User: The target is UPF0235 protein FI711_00055 from the SAR202 cluster, possibly just one domain of it, and the binder is a nanobody.

Target sequence: MPLKKSESPQLPEAQSKEARCVLKVRVQAKASKNLVEGYVGDTFRLQVTAPPENGKANAAVIALLAAALDINRSRLTIIKGTRSRDKIVGVESLTLEEAGRRLTSATQ

Starting nanobody: QVQLQESGGGLVQAGGSLRLSCAASGRTFSSYNMGWFRQAPGKEREFVAAIYANFPLTKYVDSVKGRFTISRDNSKNTVYLEMNSLKPEDTAVYYCGAVDYLRSRIISAEDYDYWGQGTQVTVSS

This is the structural model for those sequences.
């Protein structure tokens, strides 16, 4: 079935707000607290209390990152590492520099 | 539903300290992210500090970092704002706000569902 999208001009979004980035994240599941630990090298480390099964840890990772970045959860997607402690998370409408600034502020 | 009541405001000299309290009643306090906002005459309500229910995370506006501390005591259904090294520009009505713990954004006033009545803080030179 061909796409029915005929002429939607999405260029204004791409020109002004299509800043996107990916974050390298290392996750400890079944931890005692939900906690942002901070960067080690280029990797942001965090812990979640949720267990790894049934997507629970992934949902908790998204919730904690969304809080740390102060954005809606819908702007975050796990791109790689759904079943791994080492994940790549996509962030919509945020540059890597700004995401890094917000994450650094969240680690206190 | 949660009902919020601020207290602890007053008149203080520059350099002084105040501790604001926000007592919550109604539904479970531990299910809410809590924030402090302030509004000076003729200005929009400005974010001051916020604390999450389920994460050990706090957020502050830059102008109060190092001077203000937000904390919560779930056993007393209360959130606090410890304000030190007060400046005349901190003069405002301070409001406590609450939003469901599932909401990830807490620094924008428009995302909050419940508000207290406010407490006046006046910092004289």
């Amino acid at each position: 079935m061909p796409l029915k999208k005929s002429e939607s001009p999405q260029l204004p979004e791409a020109q002004s707000k299509e800043a996107r980035c990916v974050l390298k994240v290392r996750v400890q599941a079944k931890a005692s607290k939900n906690l942002v630990e901070g960067y080690v090298g280029d990797t942001f480390r965090l812990q979640v209390t949720a267990p790894p099964e049934n997507g629970k840890a992934n949902a908790a990772v998204i919730a904690l990152l969304a809080a740390a970045l102060d954005i809606n959860r819908s702007r975050l997607t796990i791109i790689k590492g759904t079943r791994s402690r080492d994940k790549i998370v996509g962030v919509e409408s945020l540059t890597l520099e700004e995401a890094g600034r917000r994450l650094t502020s969240a680690t206190q | 539903q949660v009902q919020l009541q601020e207290s602890g405001g007053g008149l203080v000299q520059a350099g002084g300290s105040l501790r604001l309290s926000c007592a919550a009643s109604g539904r479970t306090f531990s299910s809410y992210n809590m924030g402090w906002f302030r509004q000076a005459p003729g200005k929009e309500r400005e974010f001051v500090a916020a604390i999450y229910a389920n994460f050990p995370l706090t957020k502050y506006v830059d102008s109060v970092k190092g001077r203000f501390t937000i904390s919560r005591d779930n056993s007393k259904n209360t959130v606090y704002l410890e304000m030190n090294s007060l400046k005349p520009e901190d003069t405002a009505v301070y409001y406590c706000g609450a939003v469901d713990y599932l909401r990830s954004r807490i620094i924008s006033a428009e995302d909050y569902d419940y508000w207290g009545q406010g407490t006046q803080v006046t910092v004289s030179s």

What is the site like?

Model: It includes an alanine-rich helical stretch from A63 to A68, followed by D70, I71, N72 and R73, with N34 and A106 nearby. The nanobody meets it with its CDR2 and CDR3 loops. Numbering is sequential along each chain, without an antibody scheme. All structures and binding effects here are computed estimates that only experiments could confirm.

User: What does the nanobody mutation F55->S do?

Model: Predicted affinity falls sharply. In the starting design, this CDR2 phenylalanine rests against the target's N34, A63, L64 and A67. Serine probably cannot cover that largely nonpolar patch, and the variant has no reliable binding pose.

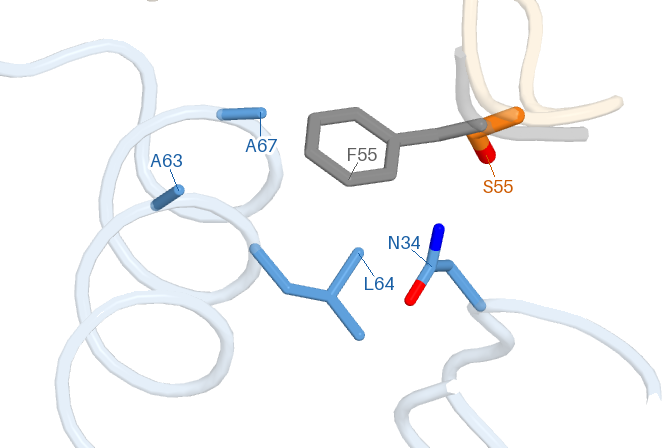
F55->S is shown near target N34, A63, L64 and A67, with the old side chain gray, the new one orange and target residues blue. Here and below, any dashes link polar atoms that lie close in one sampled model; some don't hold up in repeat predictions, and the text doesn't count them.

User: What about Y52->M together with F55->T?

Model: The pair is expected to hurt badly. Y52, also in CDR2, lies against target A67 and hydrogen-bonds to its backbone. Methionine lacks that hydroxyl, and threonine is much smaller than phenylalanine. The complex becomes uncertain, and the two effects cannot be separated.

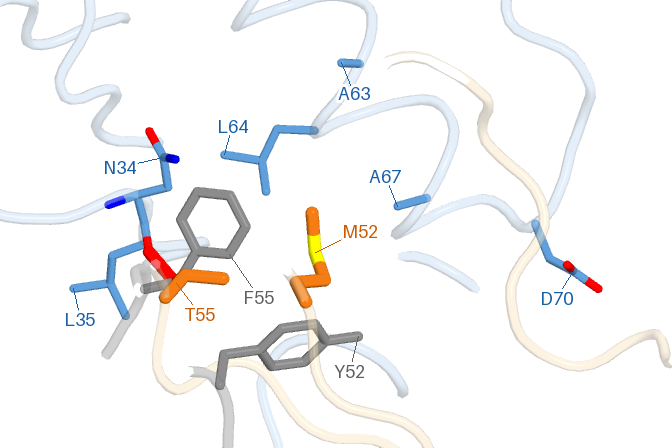
Y52->M and F55->T appear with target N34, A63, L64, A67 and D70.

User: And S104->H, in CDR3?

Model: It is far inferior by the score. The serine sits against target A66 and hydrogen-bonds to the backbone of target I71. An imidazole ring may be too bulky so near the main chain, and no dependable pose emerges.

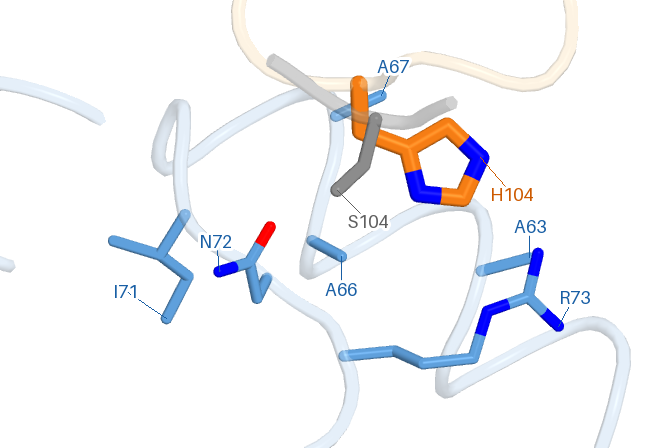
S104->H is shown beside target A66, I71 and R73.

User: How does L57->Y fare?

Model: Predicted affinity drops steeply. This CDR2 leucine touches the target's A67 and A106, a natural match for an aliphatic side chain. Tyrosine is longer and more rigid, which may be why the nanobody's placement becomes doubtful.

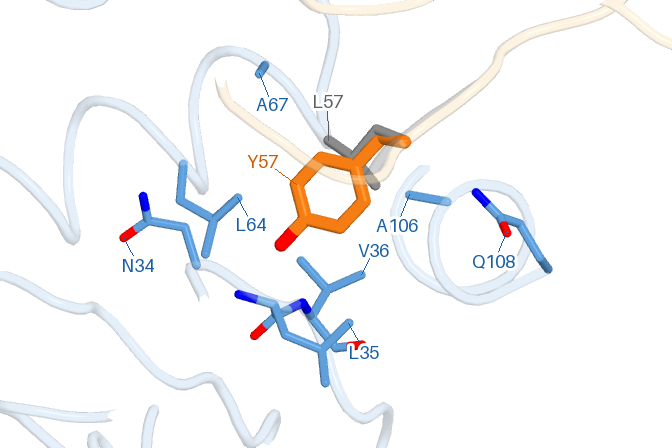
L57->Y appears near target L64, A67 and A106.

User: Suppose Y52->G is combined with R105->I?

Model: That variant scores much worse. Glycine removes the side chain that meets target A67, while isoleucine replaces a CDR3 arginine lying along target D70 and I71. Either could account for the lack of a credible pose.

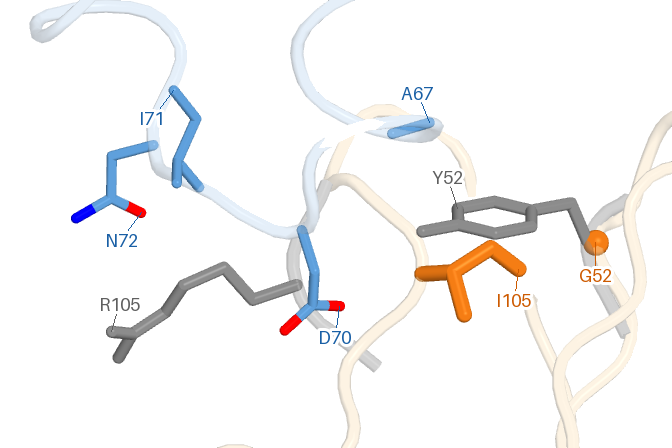
Y52->G and R105->I are drawn with target A67, D70, I71 and N72.

User: What happens with L57->F?

Model: It is expected to hurt greatly, leaving the pose unresolved. Phenylalanine fares like tyrosine without having its hydroxyl, which suggests that an aromatic ring fits poorly where leucine meets target A67 and A106.

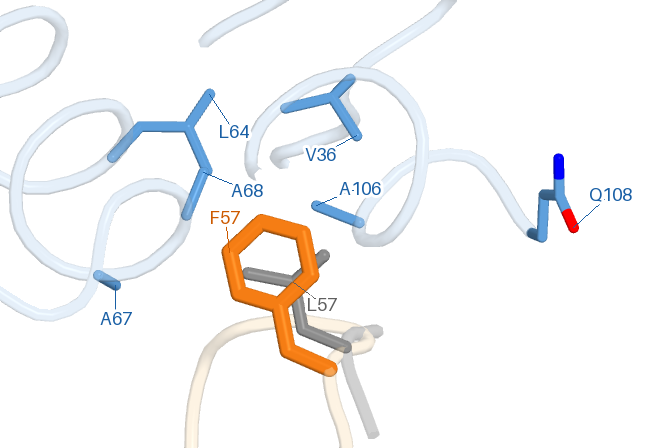
L57->F is shown among target L64, A67, A68 and A106.

User: And K59->N?

Model: Predicted affinity falls a long way. This CDR2 lysine forms a salt bridge with target D70 and a hydrogen bond to the backbone of target A67. Short, neutral asparagine is unlikely to replace both, and the modelled binding mode is unreliable.

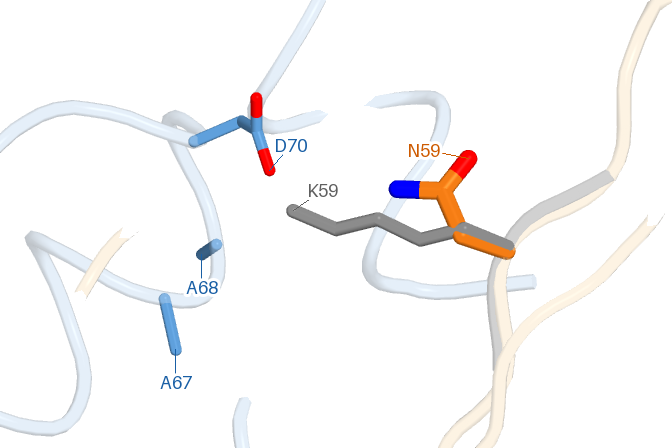
K59->N appears beside target A67, A68 and D70.

User: How about F55->V?

Model: By the score it is markedly inferior, with no convincing pose. Valine is hydrophobic yet fares poorly, like serine, so spanning target N34, A63, L64 and A67 probably takes a broad side chain as well as a nonpolar one.

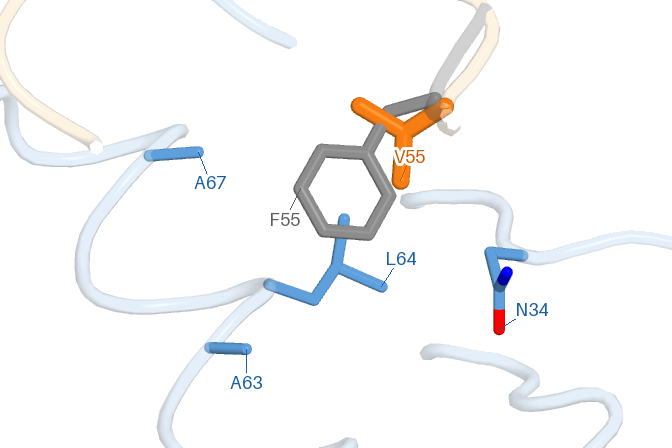
F55->V is drawn with target N34, A63, L64 and A67.

User: What does N54->G do?

Model: It is expected to hurt severely, and the complex is no longer well defined. N54 only grazes target N34, so the contacts do not explain this. Glycine might loosen CDR2 right beside F55.

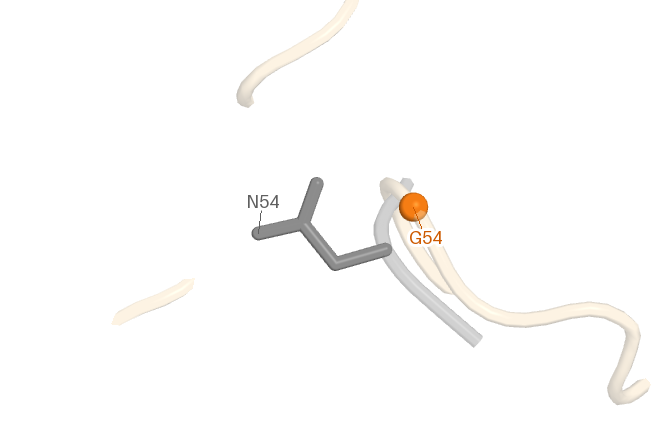
N54->G is shown with no target residue close enough to draw.

User: And Y52->S?

Model: Predicted affinity plunges. Serine keeps a hydroxyl but probably holds it too far from the backbone of target A67, and it lacks the ring that leans on that alanine. No trustworthy pose remains.

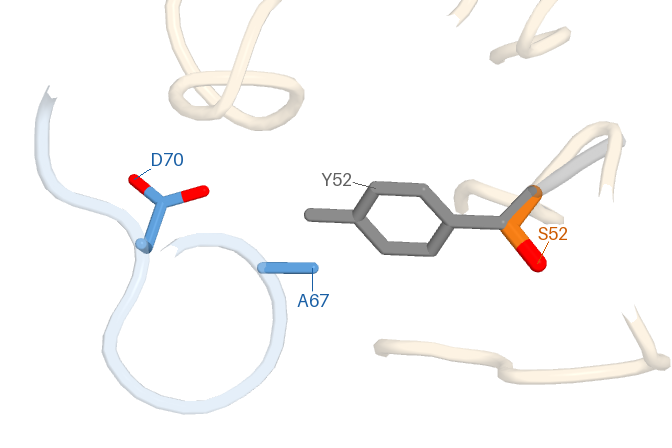
Y52->S appears near target A67 and D70.

User: What comes of L102->Y?

Model: The variant is far inferior by the score, and its placement is uncertain. This CDR3 leucine hydrogen-bonds to target R73 through its backbone, which tyrosine could also do. The larger ring may disturb the loop, though the contacts do not show it.

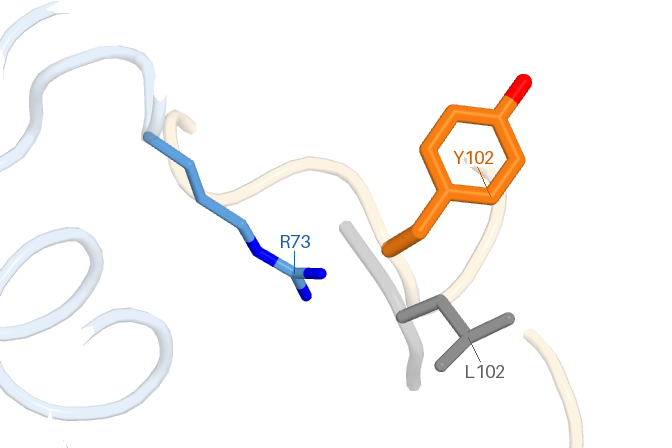
L102->Y is shown beside target R73.

User: What about R105->Q?

Model: Predicted affinity falls, though less drastically, and the pose is again doubtful. Arginine lays a long, positively charged side chain against target D70 and I71. Glutamine may retain part of that fit, but has less reach and no charge to complement the aspartate.

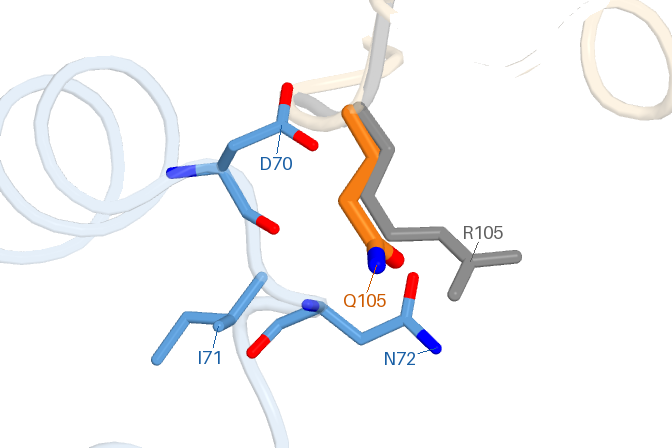
R105->Q is drawn with target D70, I71 and N72.

User: And S104->R with R105->A?

Model: Together they are expected to hurt considerably, with no clear binding mode. A large residue replaces the serine beside target A66, and alanine removes most of the side chain along target D70 and I71. Shifting the arginine one position evidently does not compensate, though neither mutation is isolated.

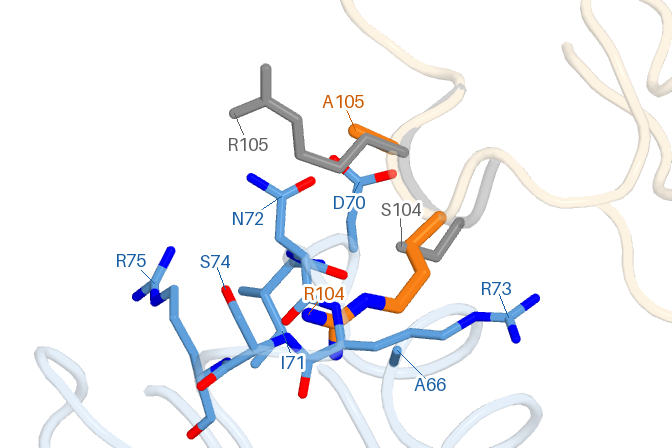
S104->R and R105->A appear with target A66, D70, I71 and R73.

User: How does I106->T fare?

Model: Predicted affinity rises sharply, and this becomes the best design so far, replacing the starting one. Both residues hydrogen-bond to target D70 through their backbone, so the contacts do not explain the gain. Threonine keeps isoleucine's branching but is smaller and more polar, which may suit this part of CDR3.

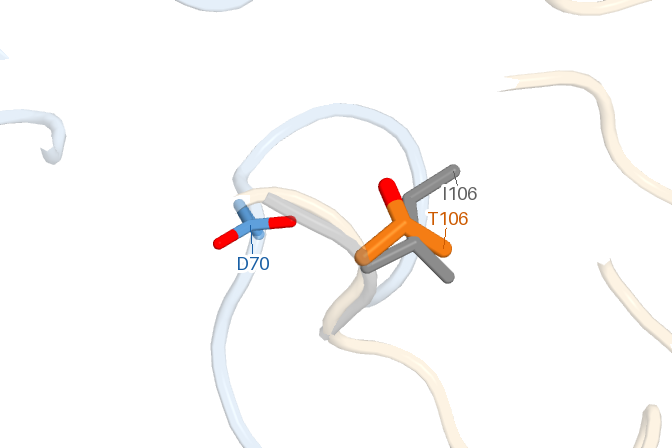
I106->T is shown beside target D70.

User: On that design, what do L102->S and I107->K do?

Model: The pair is superior by the score, and both are kept in the best design so far. S102 retains the backbone hydrogen bond to target R73. I107 touches target L11 and D70, whereas K107 leaves L11, stays against D70 and adds a backbone hydrogen bond to it. A positive charge plausibly suits that acidic neighbor, but the pose also shifts, and neither mutation can take the credit alone.

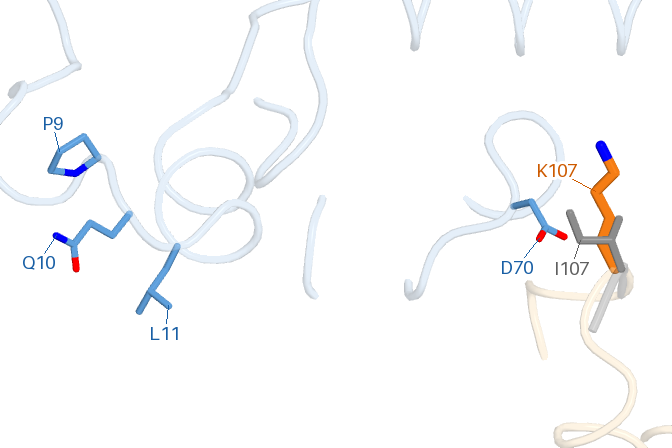
I107->K is drawn with target P9, Q10, L11 and D70.

User: And then K107->T?

Model: Predicted affinity is essentially unchanged, so the best design so far keeps its lysine. Threonine preserves the close contact and backbone hydrogen bond with target D70, and adds a hydrogen bond from its side chain. A positive charge therefore seems optional here.

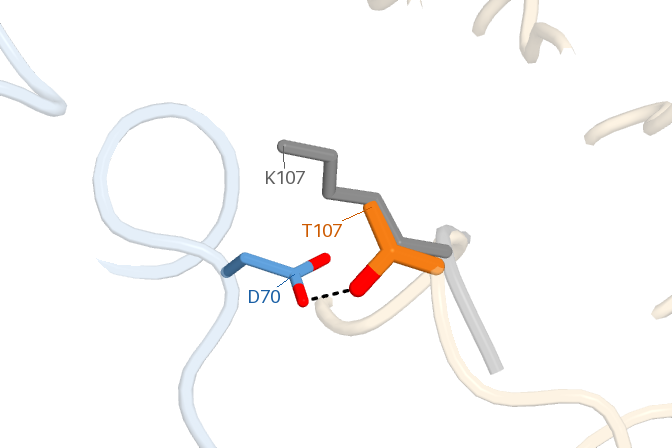
K107->T appears beside target D70.

User: What about Y101->E?

Model: It is expected to make little difference, and Y101 stays. Neither residue makes a lasting contact with the target, which probably explains why this CDR3 position tolerates such different chemistry.

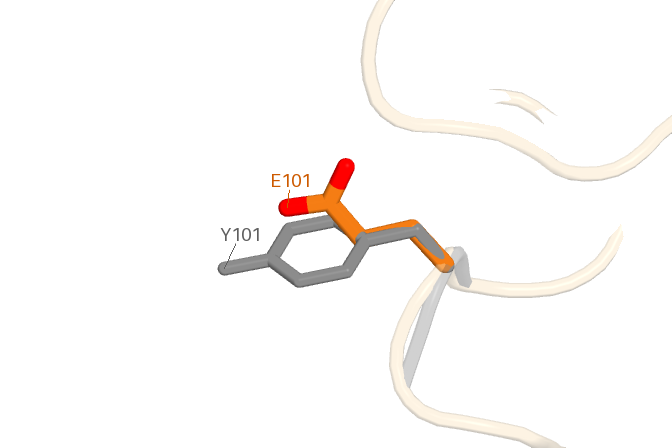
Y101->E is shown with no target residue near enough to include.

User: What does T106->H do?

Model: Predicted affinity falls heavily, so T106 stays. Its backbone hydrogen bond to target D70 gives way to an unreliable pose. Histidine is polar too, so the order of threonine, then isoleucine, then histidine suggests that compact size and branching matter more than polarity alone.

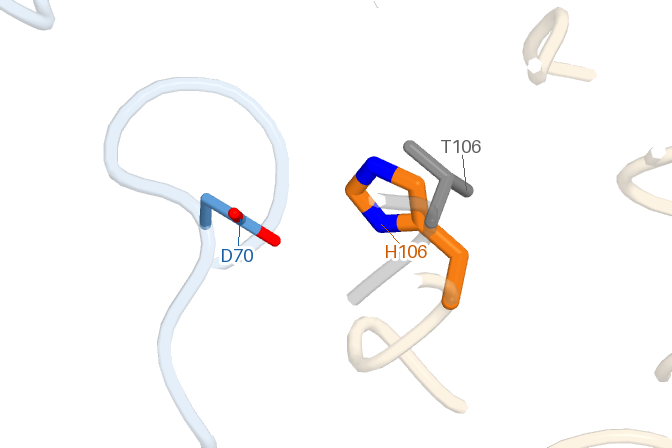
T106->H is drawn next to target D70.

User: And P56->V, in CDR2?

Model: It is expected to help, and joins the best design so far. Proline touches only target L35. Valine touches target K33 as well, and forms a backbone-to-backbone hydrogen bond with target N34, plausibly using the amide hydrogen that proline lacks. Elsewhere, the nanobody's N54 gains a backbone hydrogen bond to target N34, and its framework K65 bonds to the backbone of target S105.

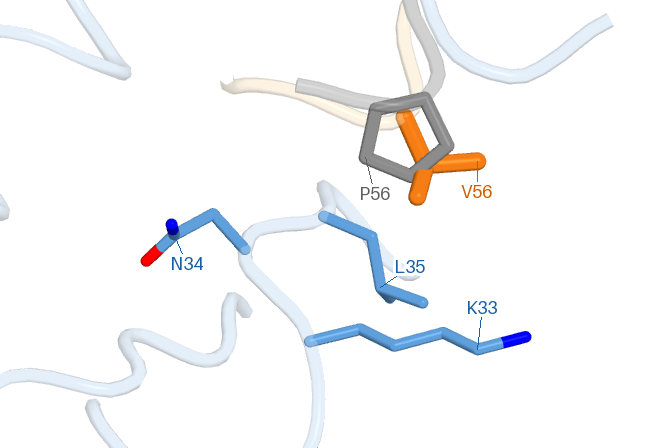
P56->V appears with target K33, N34 and L35.

User: Which design is best overall?

Model: The one carrying P56->V, L102->S, I106->T and I107->K. It is far superior to the start by the score, and its interface is predicted with confidence.

Final nanobody: QVQLQESGGGLVQAGGSLRLSCAASGRTFSSYNMGWFRQAPGKEREFVAAIYANFVLTKYVDSVKGRFTISRDNSKNTVYLEMNSLKPEDTAVYYCGAVDYSRSRTKSAEDYDYWGQGTQVTVSS

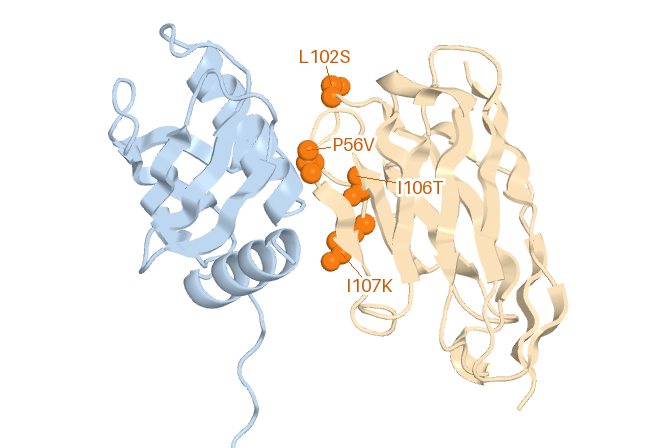
The final complex shows the target in pale blue, the nanobody in pale orange and the side chains that differ from the start as orange spheres.

User: So what does this target want from a binder?

Model: The predictions favor a CDR2 that closely covers the surface around target A67. That means a broad aromatic F55 over target N34, A63, L64 and A67, supported by Y52, and an aliphatic L57 between target A67 and A106. The long, positive K59 supplies the salt bridge to target D70. Valine at binder position 56 allows backbone pairing with target N34, N54 is best retained, and framework K65 reaches target S105.

In CDR3, they favor a small S104 against target A66, a long R105 along target D70 and I71, and a compact T106. Binder positions 102, 106 and 107 contribute backbone hydrogen bonds, the first to target R73 and the others to target D70. Serine is accommodated at 102, lysine and threonine do about equally well at 107, and 101 accepts tyrosine or glutamate.

In the binder, the predictions argue against shrinking Y52 or F55, placing glycine at 54, trading K59 or R105 for shorter neutral residues, and putting bulky rings at 57, 102, 104 or 106.